# A nanobody against a Vibrionales DUF2799 protein

A loop glutamate stands out on this DUF2799 domain-containing protein from Vibrionales, hydrogen-bonding to both backbone and side chains of the starting nanobody's CDR1. All structures and outcomes here are computed predictions, not measurements.

Target sequence: MKKISYLTVFLLLGCSSVPQTAEEYWFGQGERFGSRGHNIETDALAKMKEKVPFNEAAYLDGYNKGISEYCDPFQAFEKGIRGVRYTGQCDEQKEVVMIKAEWQRGWDAFIGYDFGYK

Starting nanobody: EVQLVESGGGVVQPGGSLRLSCAASGFTFSLHAMYWYRQAAGIERELIASIKVDGGTDYVDSVKGRFTISRDNSENTMYLQMNSLRAEDTGLYYCAKRKRNYLGGGPPNPDDLYWGQGTLVTVSS

In silico complex, binder last:
């Protein structure tokens, strides 16, 4: 009986009993938006800031990680051929020249499919 | 609504100094890289200085060591301290920000910028 209570408290602490901090929340949201190639000042940001105290440093760190993952040069063709416009999402990346070239190649193929001439 | 308002331009003698300000509103200033451009008569606008979100700066060679870009995120204001002014620094000075910002601190596409109205700097004896 006593051991069950102690194990229950331990499991809650070890699983999901620790509240997500504002730092953890904002890092995760930054990473989510960055990994999807969204504008850093997304429309949802104002409403989220009303619900969770904004941690700017954590948001910027998460976003930087996410946008770096989004800007994988080996996936740039796929983004282009799926019809995602290049709007400068990867301009700060080391391999930006390769990224833009592959993205454009995919975009050119997308235009062919979208107009039904493929 | 994004607004960028430059001030601090004027007439100075060669070797003089001016401090330009750019008051920003309508966006979360601290999340954006900011840029100073200048335009001399008869030529296209030239990027002269940039400041990143982390405070990192970059300058065109012709102003390095004479101009200093800075920002005050608590006042939503960017500055350009211009020292050792020369006649070739005469022009209209603009602040700018990207319309779509992805942590950009490098040279933006000019078609992807919001612009201020500009403030005139005249360096003449």
């Amino acid at each position: 009986m006593k051991k069950i209570s102690y194990l229950t408290v331990f499991l809650l602490l070890g699983c999901s009993s620790v509240p997500q901090t504002a730092e953890e929340y904002w890092f995760g949201q930054g990473e989510r938006f960055g990994s999807r190639g969204h504008n850093i000042e997304t429309d949802a940001l104002a409403k989220m800031k009303e619900k969770v105290p904004f941690n700017e440093a954590a948001y910027l760190d998460g976003y930087n990680k996410g946008i770096s993952e989004y800007c994988d040069p080996f996936q740039a063709f796929e983004k282009g051929i799926r019809g995602v416009r290049y709007t400068g999402q990867c301009d700060e990346q080391k391999e930006v020249v390769m990224i833009k070239a592959e993205w454009q190649r995919g975009w050119d193929a997308f235009i062919g499919y979208d107009f039904g001439y493929k | 609504e994004v607004q960028l308002v430059e001030s601090g331009g004027g007439v100075v003698q060669p070797g003089g100094s001016l401090r330009l300000s750019c008051a920003a509103s309508g966006f979360t200033f601290s999340l954006h890289a900011m840029y100073w451009y200048r335009q001399a008569a008869g030529i296209e606008r030239e990027l002269i200085a940039s400041i990143k979100v982390d405070g990192g700066t970059d300058y065109v060679d012709s102003v390095k060591g004479r101009f200093t870009i800075s920002r005050d995120n608590s006042e939503n204001t960017m500055y350009l301290q211009m020292n050792s002014l020369r006649a070739e620094d005469t022009g209209l000075y603009y602040c700018a920000k990207r319309k779509r910002n992805y942590l950009g601190g490098g040279p933006p596409n000019p078609d992807d910028l919001y612009w201020g109205q500009g403030t005139l700097v005249t360096v003449s004896s």

Numbering is sequential along each chain, not by an antibody scheme. The glutamate is target E41. Binder CDR3 meets its neighbour I40 and another target loop spanning T87 to E92.

## The surface around E41

What does the binder replacement set H32→Q/N101→D/Y102→F do across CDR1 and CDR3?

Result: It is predicted to be strongly deleterious, and no reliable pose emerges. Originally, H32 hydrogen-bonds to target E41, N101 pairs backbones with target I40, and Y102 hydrogen-bonds to target T87. Phenylalanine lacks the hydroxyl and aspartate brings negative charge near E41, but no single replacement can be blamed.

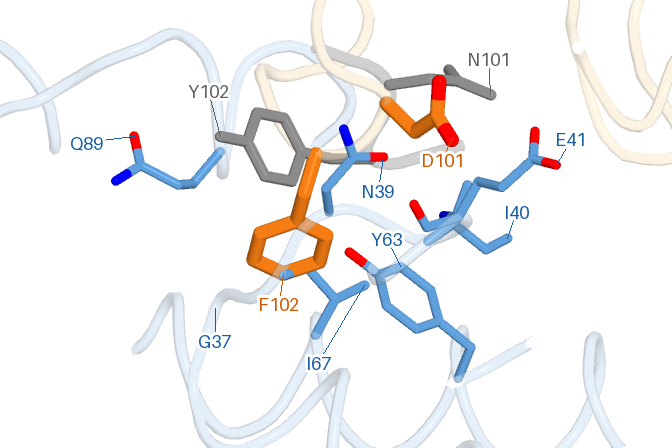
Y102→F and N101→D are laid onto the earlier pose near target N39, I40, E41 and Q89, with old side chains gray, new ones orange and target residues blue. In every panel, a dashed line is a polar contact in that particular model; the text goes by what most predictions agree on, which may be fewer bonds.

How does T28→M in CDR1 fare?

Result: Predicted affinity increases, and M28 is carried forward. Threonine's side-chain hydrogen bond to target E41 goes, while the backbone bond stays. Methionine lies against target E41, L45, K49 and F54, suggesting that covering this partly hydrophobic patch outweighs the lost polar contact.

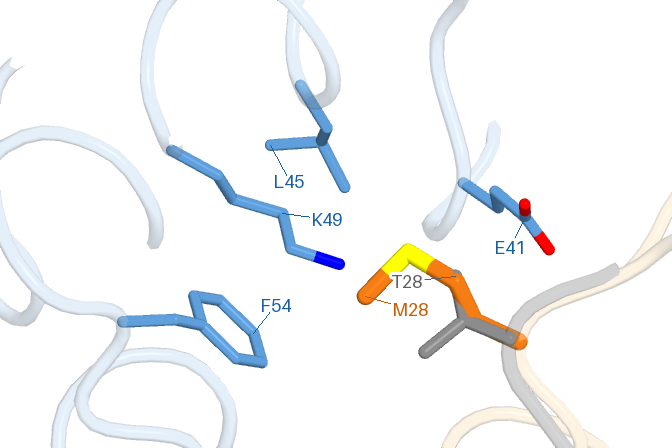
T28→M is shown with target E41, L45, K49 and F54.

## CDR3 and the T87–E92 loop

What follows from Y102→R in CDR3?

Result: Predicted binding is greatly reduced relative to the best design so far. Tyrosine rests against target H38, N39, G88 and Q89 while hydrogen-bonding to T87. The arginine candidate cannot be placed with confidence, perhaps because a flexible, charged chain substitutes poorly for a flat ring between loops.

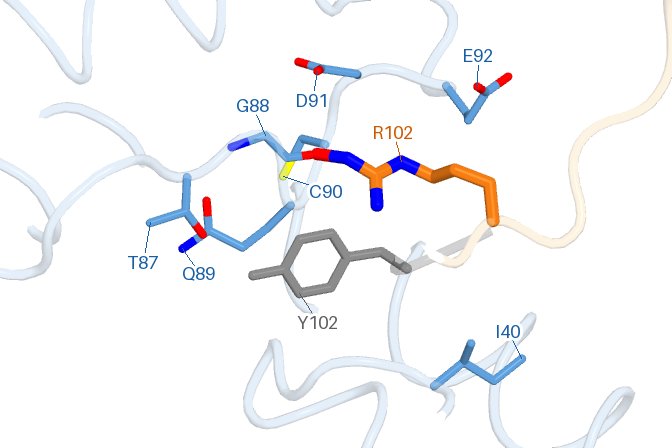
Y102→R appears beside target I40, T87, G88, Q89 and D91.

What is the effect of G104→Y, further along CDR3?

Result: The predicted effect is strongly negative, leaving no dependable pose. G104 only grazes target E92, so lost contacts explain little. The loop may need glycine's backbone freedom, or lack room for a ring.

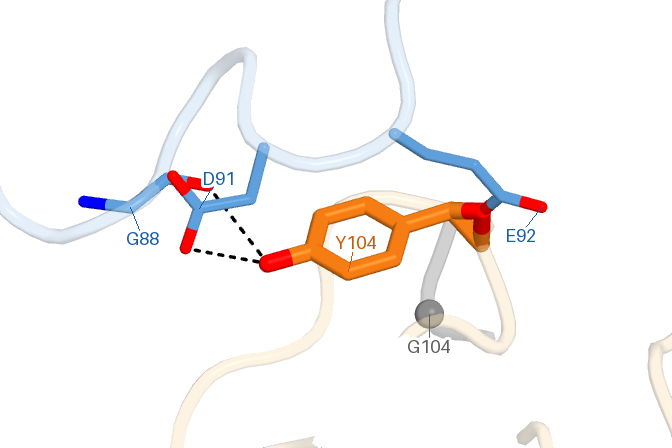
G104→Y is drawn with target G88, D91 and E92.

And G105→H, next door?

Result: It is predicted to destabilize the complex severely. The G105 backbone hydrogen-bonds to target E92, whereas the histidine candidate's placement is uncertain. A side chain here may disturb the turn that presents that backbone.

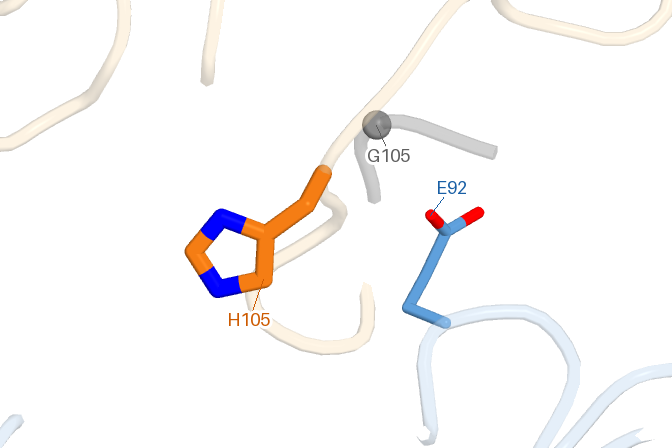
G105→H is shown near target E92.

## CDR1 and CDR3 across the site

How does S30→Y/R100→K/N101→R, spanning both loops, compare?

Result: Predicted affinity decreases sharply, and the binding mode is unresolved. Beforehand, S30 hydrogen-bonds to target E56, R100 leans on target T87, and N101 contacts target I40 while its backbone bonds to N39 and I40. Added bulk at 30 or 101 could interfere, but these effects are not separated here.

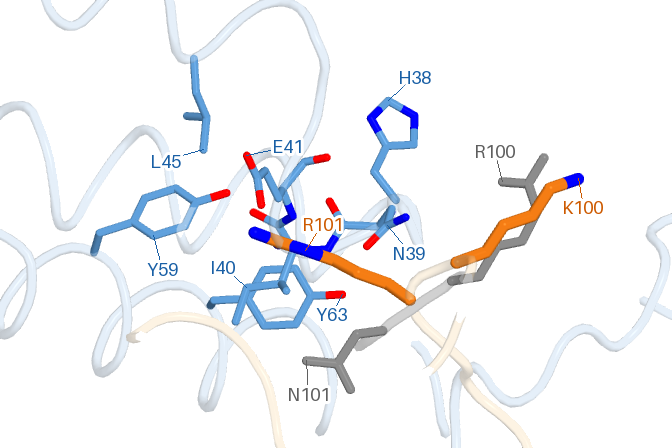
N101→R and R100→K are laid onto the earlier pose beside target H38, N39, I40 and E41.

What happens with F27→K in CDR1?

Result: This candidate is predicted to be highly deleterious and has no trustworthy pose. F27 makes only glancing contact with target E41, which does not explain the outcome. Phenylalanine here often supports the fold of CDR1, a role lysine may fill poorly.

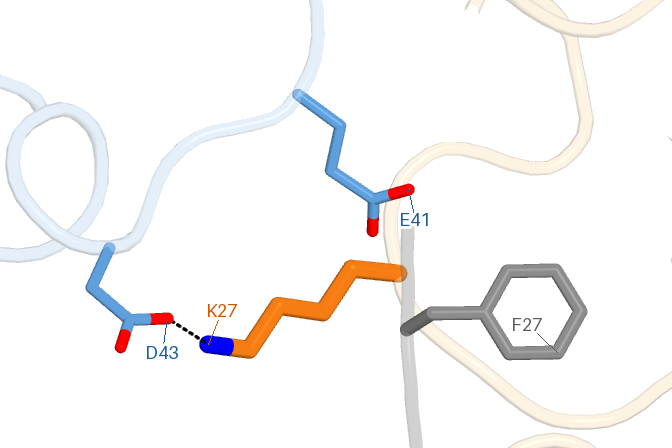
F27→K appears with target E41 and D43.

Where does S30→R in CDR1 lead?

Result: Predicted binding is reduced. Serine's hydrogen bond to target E56 becomes a salt bridge with added packing, and binder L103 gains contact with target I40 and L60. However, binder K52 in CDR2 loses its salt bridge to target E92. Accommodating the longer side chain may shift the binder, so a local gain costs something elsewhere.

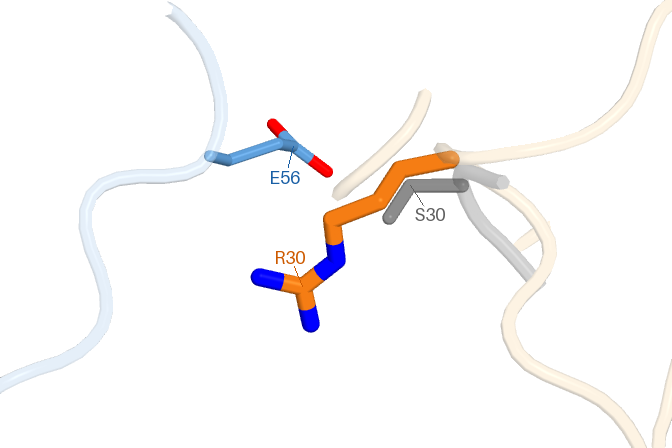
S30→R is drawn beside target E56.

## The edge near T87 and D91

What does R100→H do in CDR3?

Result: It is predicted to stabilize the complex, and H100 joins M28 in the best design so far. Like arginine, histidine rests against target T87, and binder K52 now also lies against target E92. The compact ring may let the loops settle better, though the local contacts reveal little.

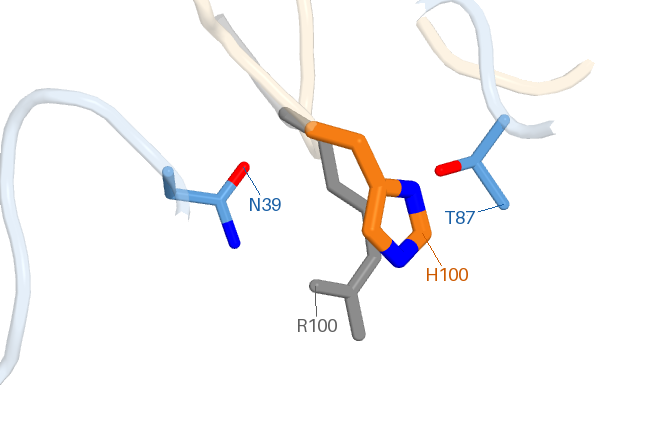
R100→H is shown with target N39 and T87.

How does D54→N/D58→N/R98→N, across CDR2 and CDR3, perform?

Result: Predicted binding is improved, and all three replacements are kept. Positions 54 and 58 have no persistent target contact before or after, and N98 gives up arginine's salt bridge to target D91. Binder L31, N101 and Y102 gain packing against target I40, N39 and T87, respectively, while Y102 leaves H38. Removing aspartates might suit this acidic site, but no replacement can be credited alone.

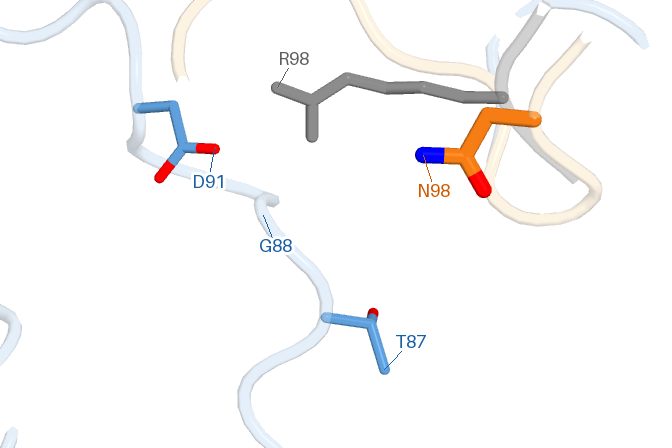
R98→N appears near target T87, G88 and D91.

## The helical face and adjoining loops

What comes of M28→N in CDR1?

Result: The predicted effect is large and negative. Asparagine keeps the backbone bond and packing with target E41 and adds hydrogen bonds to E41 and K49, but loses the packing against L45, K49 and F54. Binder N101 also loses packing with target N39 and I40 and its bond to the E41 backbone. New polar contacts apparently cannot replace methionine's nonpolar reach.

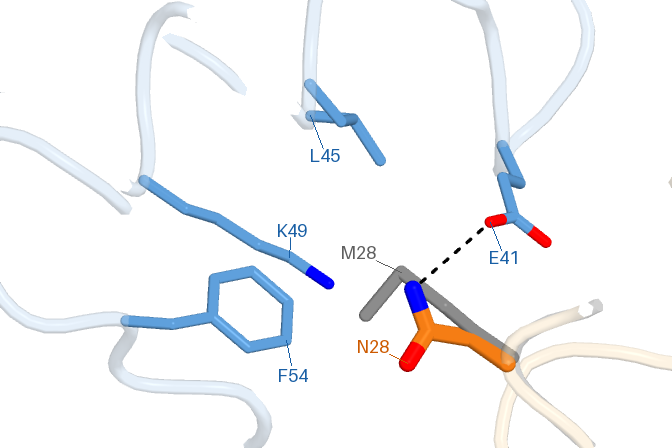
M28→N is drawn with target E41, L45, K49 and F54.

How does Y102→R behave in the present CDR3, alongside N98 and H100?

Result: Predicted affinity again decreases steeply, with no credible pose. Here tyrosine contacts target N39, T87, G88 and Q89 and hydrogen-bonds to T87. The same outcome in both backgrounds suggests that arginine cannot reproduce this fit.

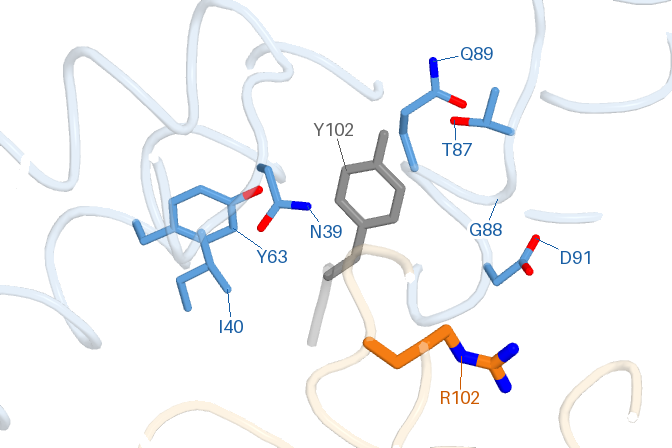
Y102→R is shown among target N39, T87, G88 and Q89.

What does S30→Y in CDR1 do alone?

Result: It is predicted to be severely deleterious. Serine hydrogen-bonds to target E56, whereas the tyrosine candidate finds no well-defined placement. Together with S30→R, this suggests limited room. This replacement could account for the outcome of S30→Y/R100→K/N101→R, without showing that its companions are harmless.

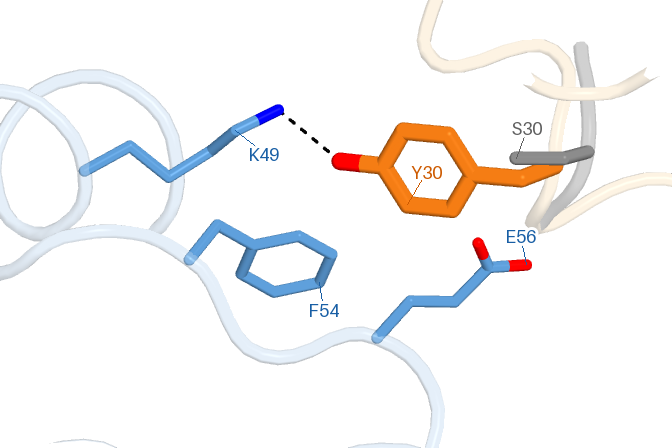
S30→Y appears beside target K49, F54 and E56.

What about M28→Y in CDR1?

Result: Predicted binding is much reduced. Tyrosine retains the backbone bond to target E41 and contact with E41 and K49, but misses L45 and F54. Binder N101 also loses its bond to the E41 backbone. Size alone seems insufficient: methionine probably bends into a patch that a rigid ring cannot follow.

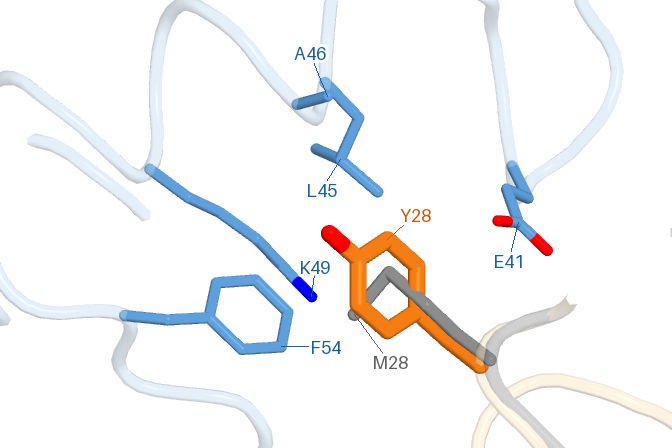
M28→Y is drawn with target E41, L45, K49 and F54.

How does M28→T/N58→D/H100→R, restoring a starting residue in each CDR, turn out?

Result: It is predicted to destabilize the complex greatly, and the pose becomes uncertain. It removes methionine from the target's L45/F54 patch and histidine from beside target T87, while N58 has no lasting contact to lose. This fits the earlier gains at 28 and 100 without isolating either.

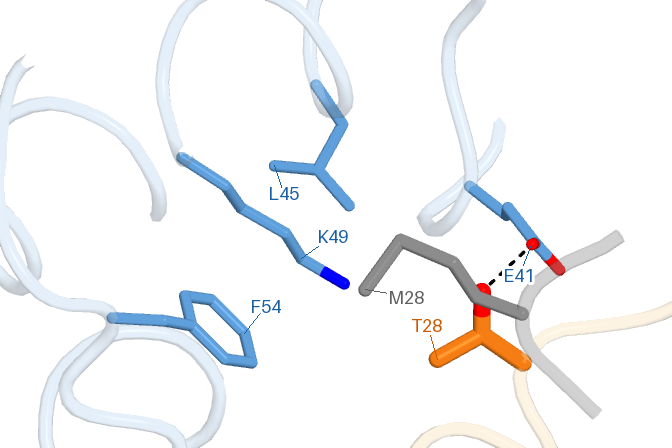
M28→T is shown near target E41, L45, K49 and F54.

## The whole interface

The best design overall carries T28→M/D54→N/D58→N/R98→N/R100→H. Its predicted binding is greatly improved over the start, and its interface is modelled with confidence.

Final nanobody: EVQLVESGGGVVQPGGSLRLSCAASGFMFSLHAMYWYRQAAGIERELIASIKVNGGTNYVDSVKGRFTISRDNSENTMYLQMNSLRAEDTGLYYCAKNKHNYLGGGPPNPDDLYWGQGTLVTVSS

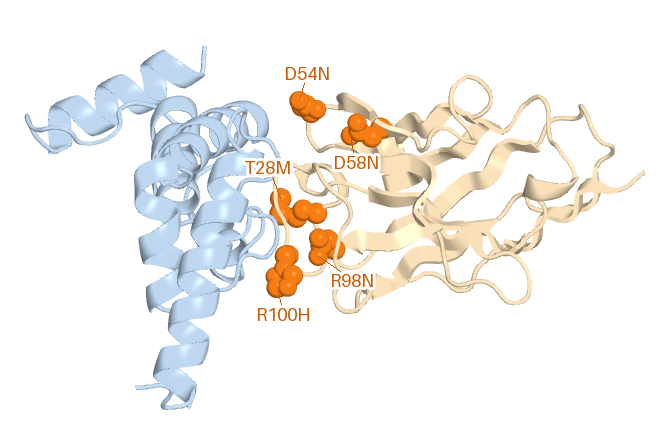
The final complex shows the target in pale blue and the binder in pale orange, with side chains that differ from the start as orange spheres.

In binder CDR1, the predictions favor flexible, nonpolar methionine at 28 against target L45 and F54, and small, polar serine at 30 beside target E56. In CDR3, they favor histidine over arginine at 100, tyrosine at 102 between the target loops, and glycines at 104 and 105. Asparagines at 54, 58 and 98 are supported only as a group.

The modelled interface also rests on contacts never tested singly. Binder H32 bonds to target E41, N101 bonds along target N39–E41, and K52 pairs with target E92. Hydrophobic binder residues L31, V53 and L103 together cover target I40, L60 and Y63.

The predictions disfavor bulk at binder positions 30, 104 and 105, lysine in place of F27, arginine at 102, and trading methionine's packing at 28 for extra hydrogen bonds or a rigid ring.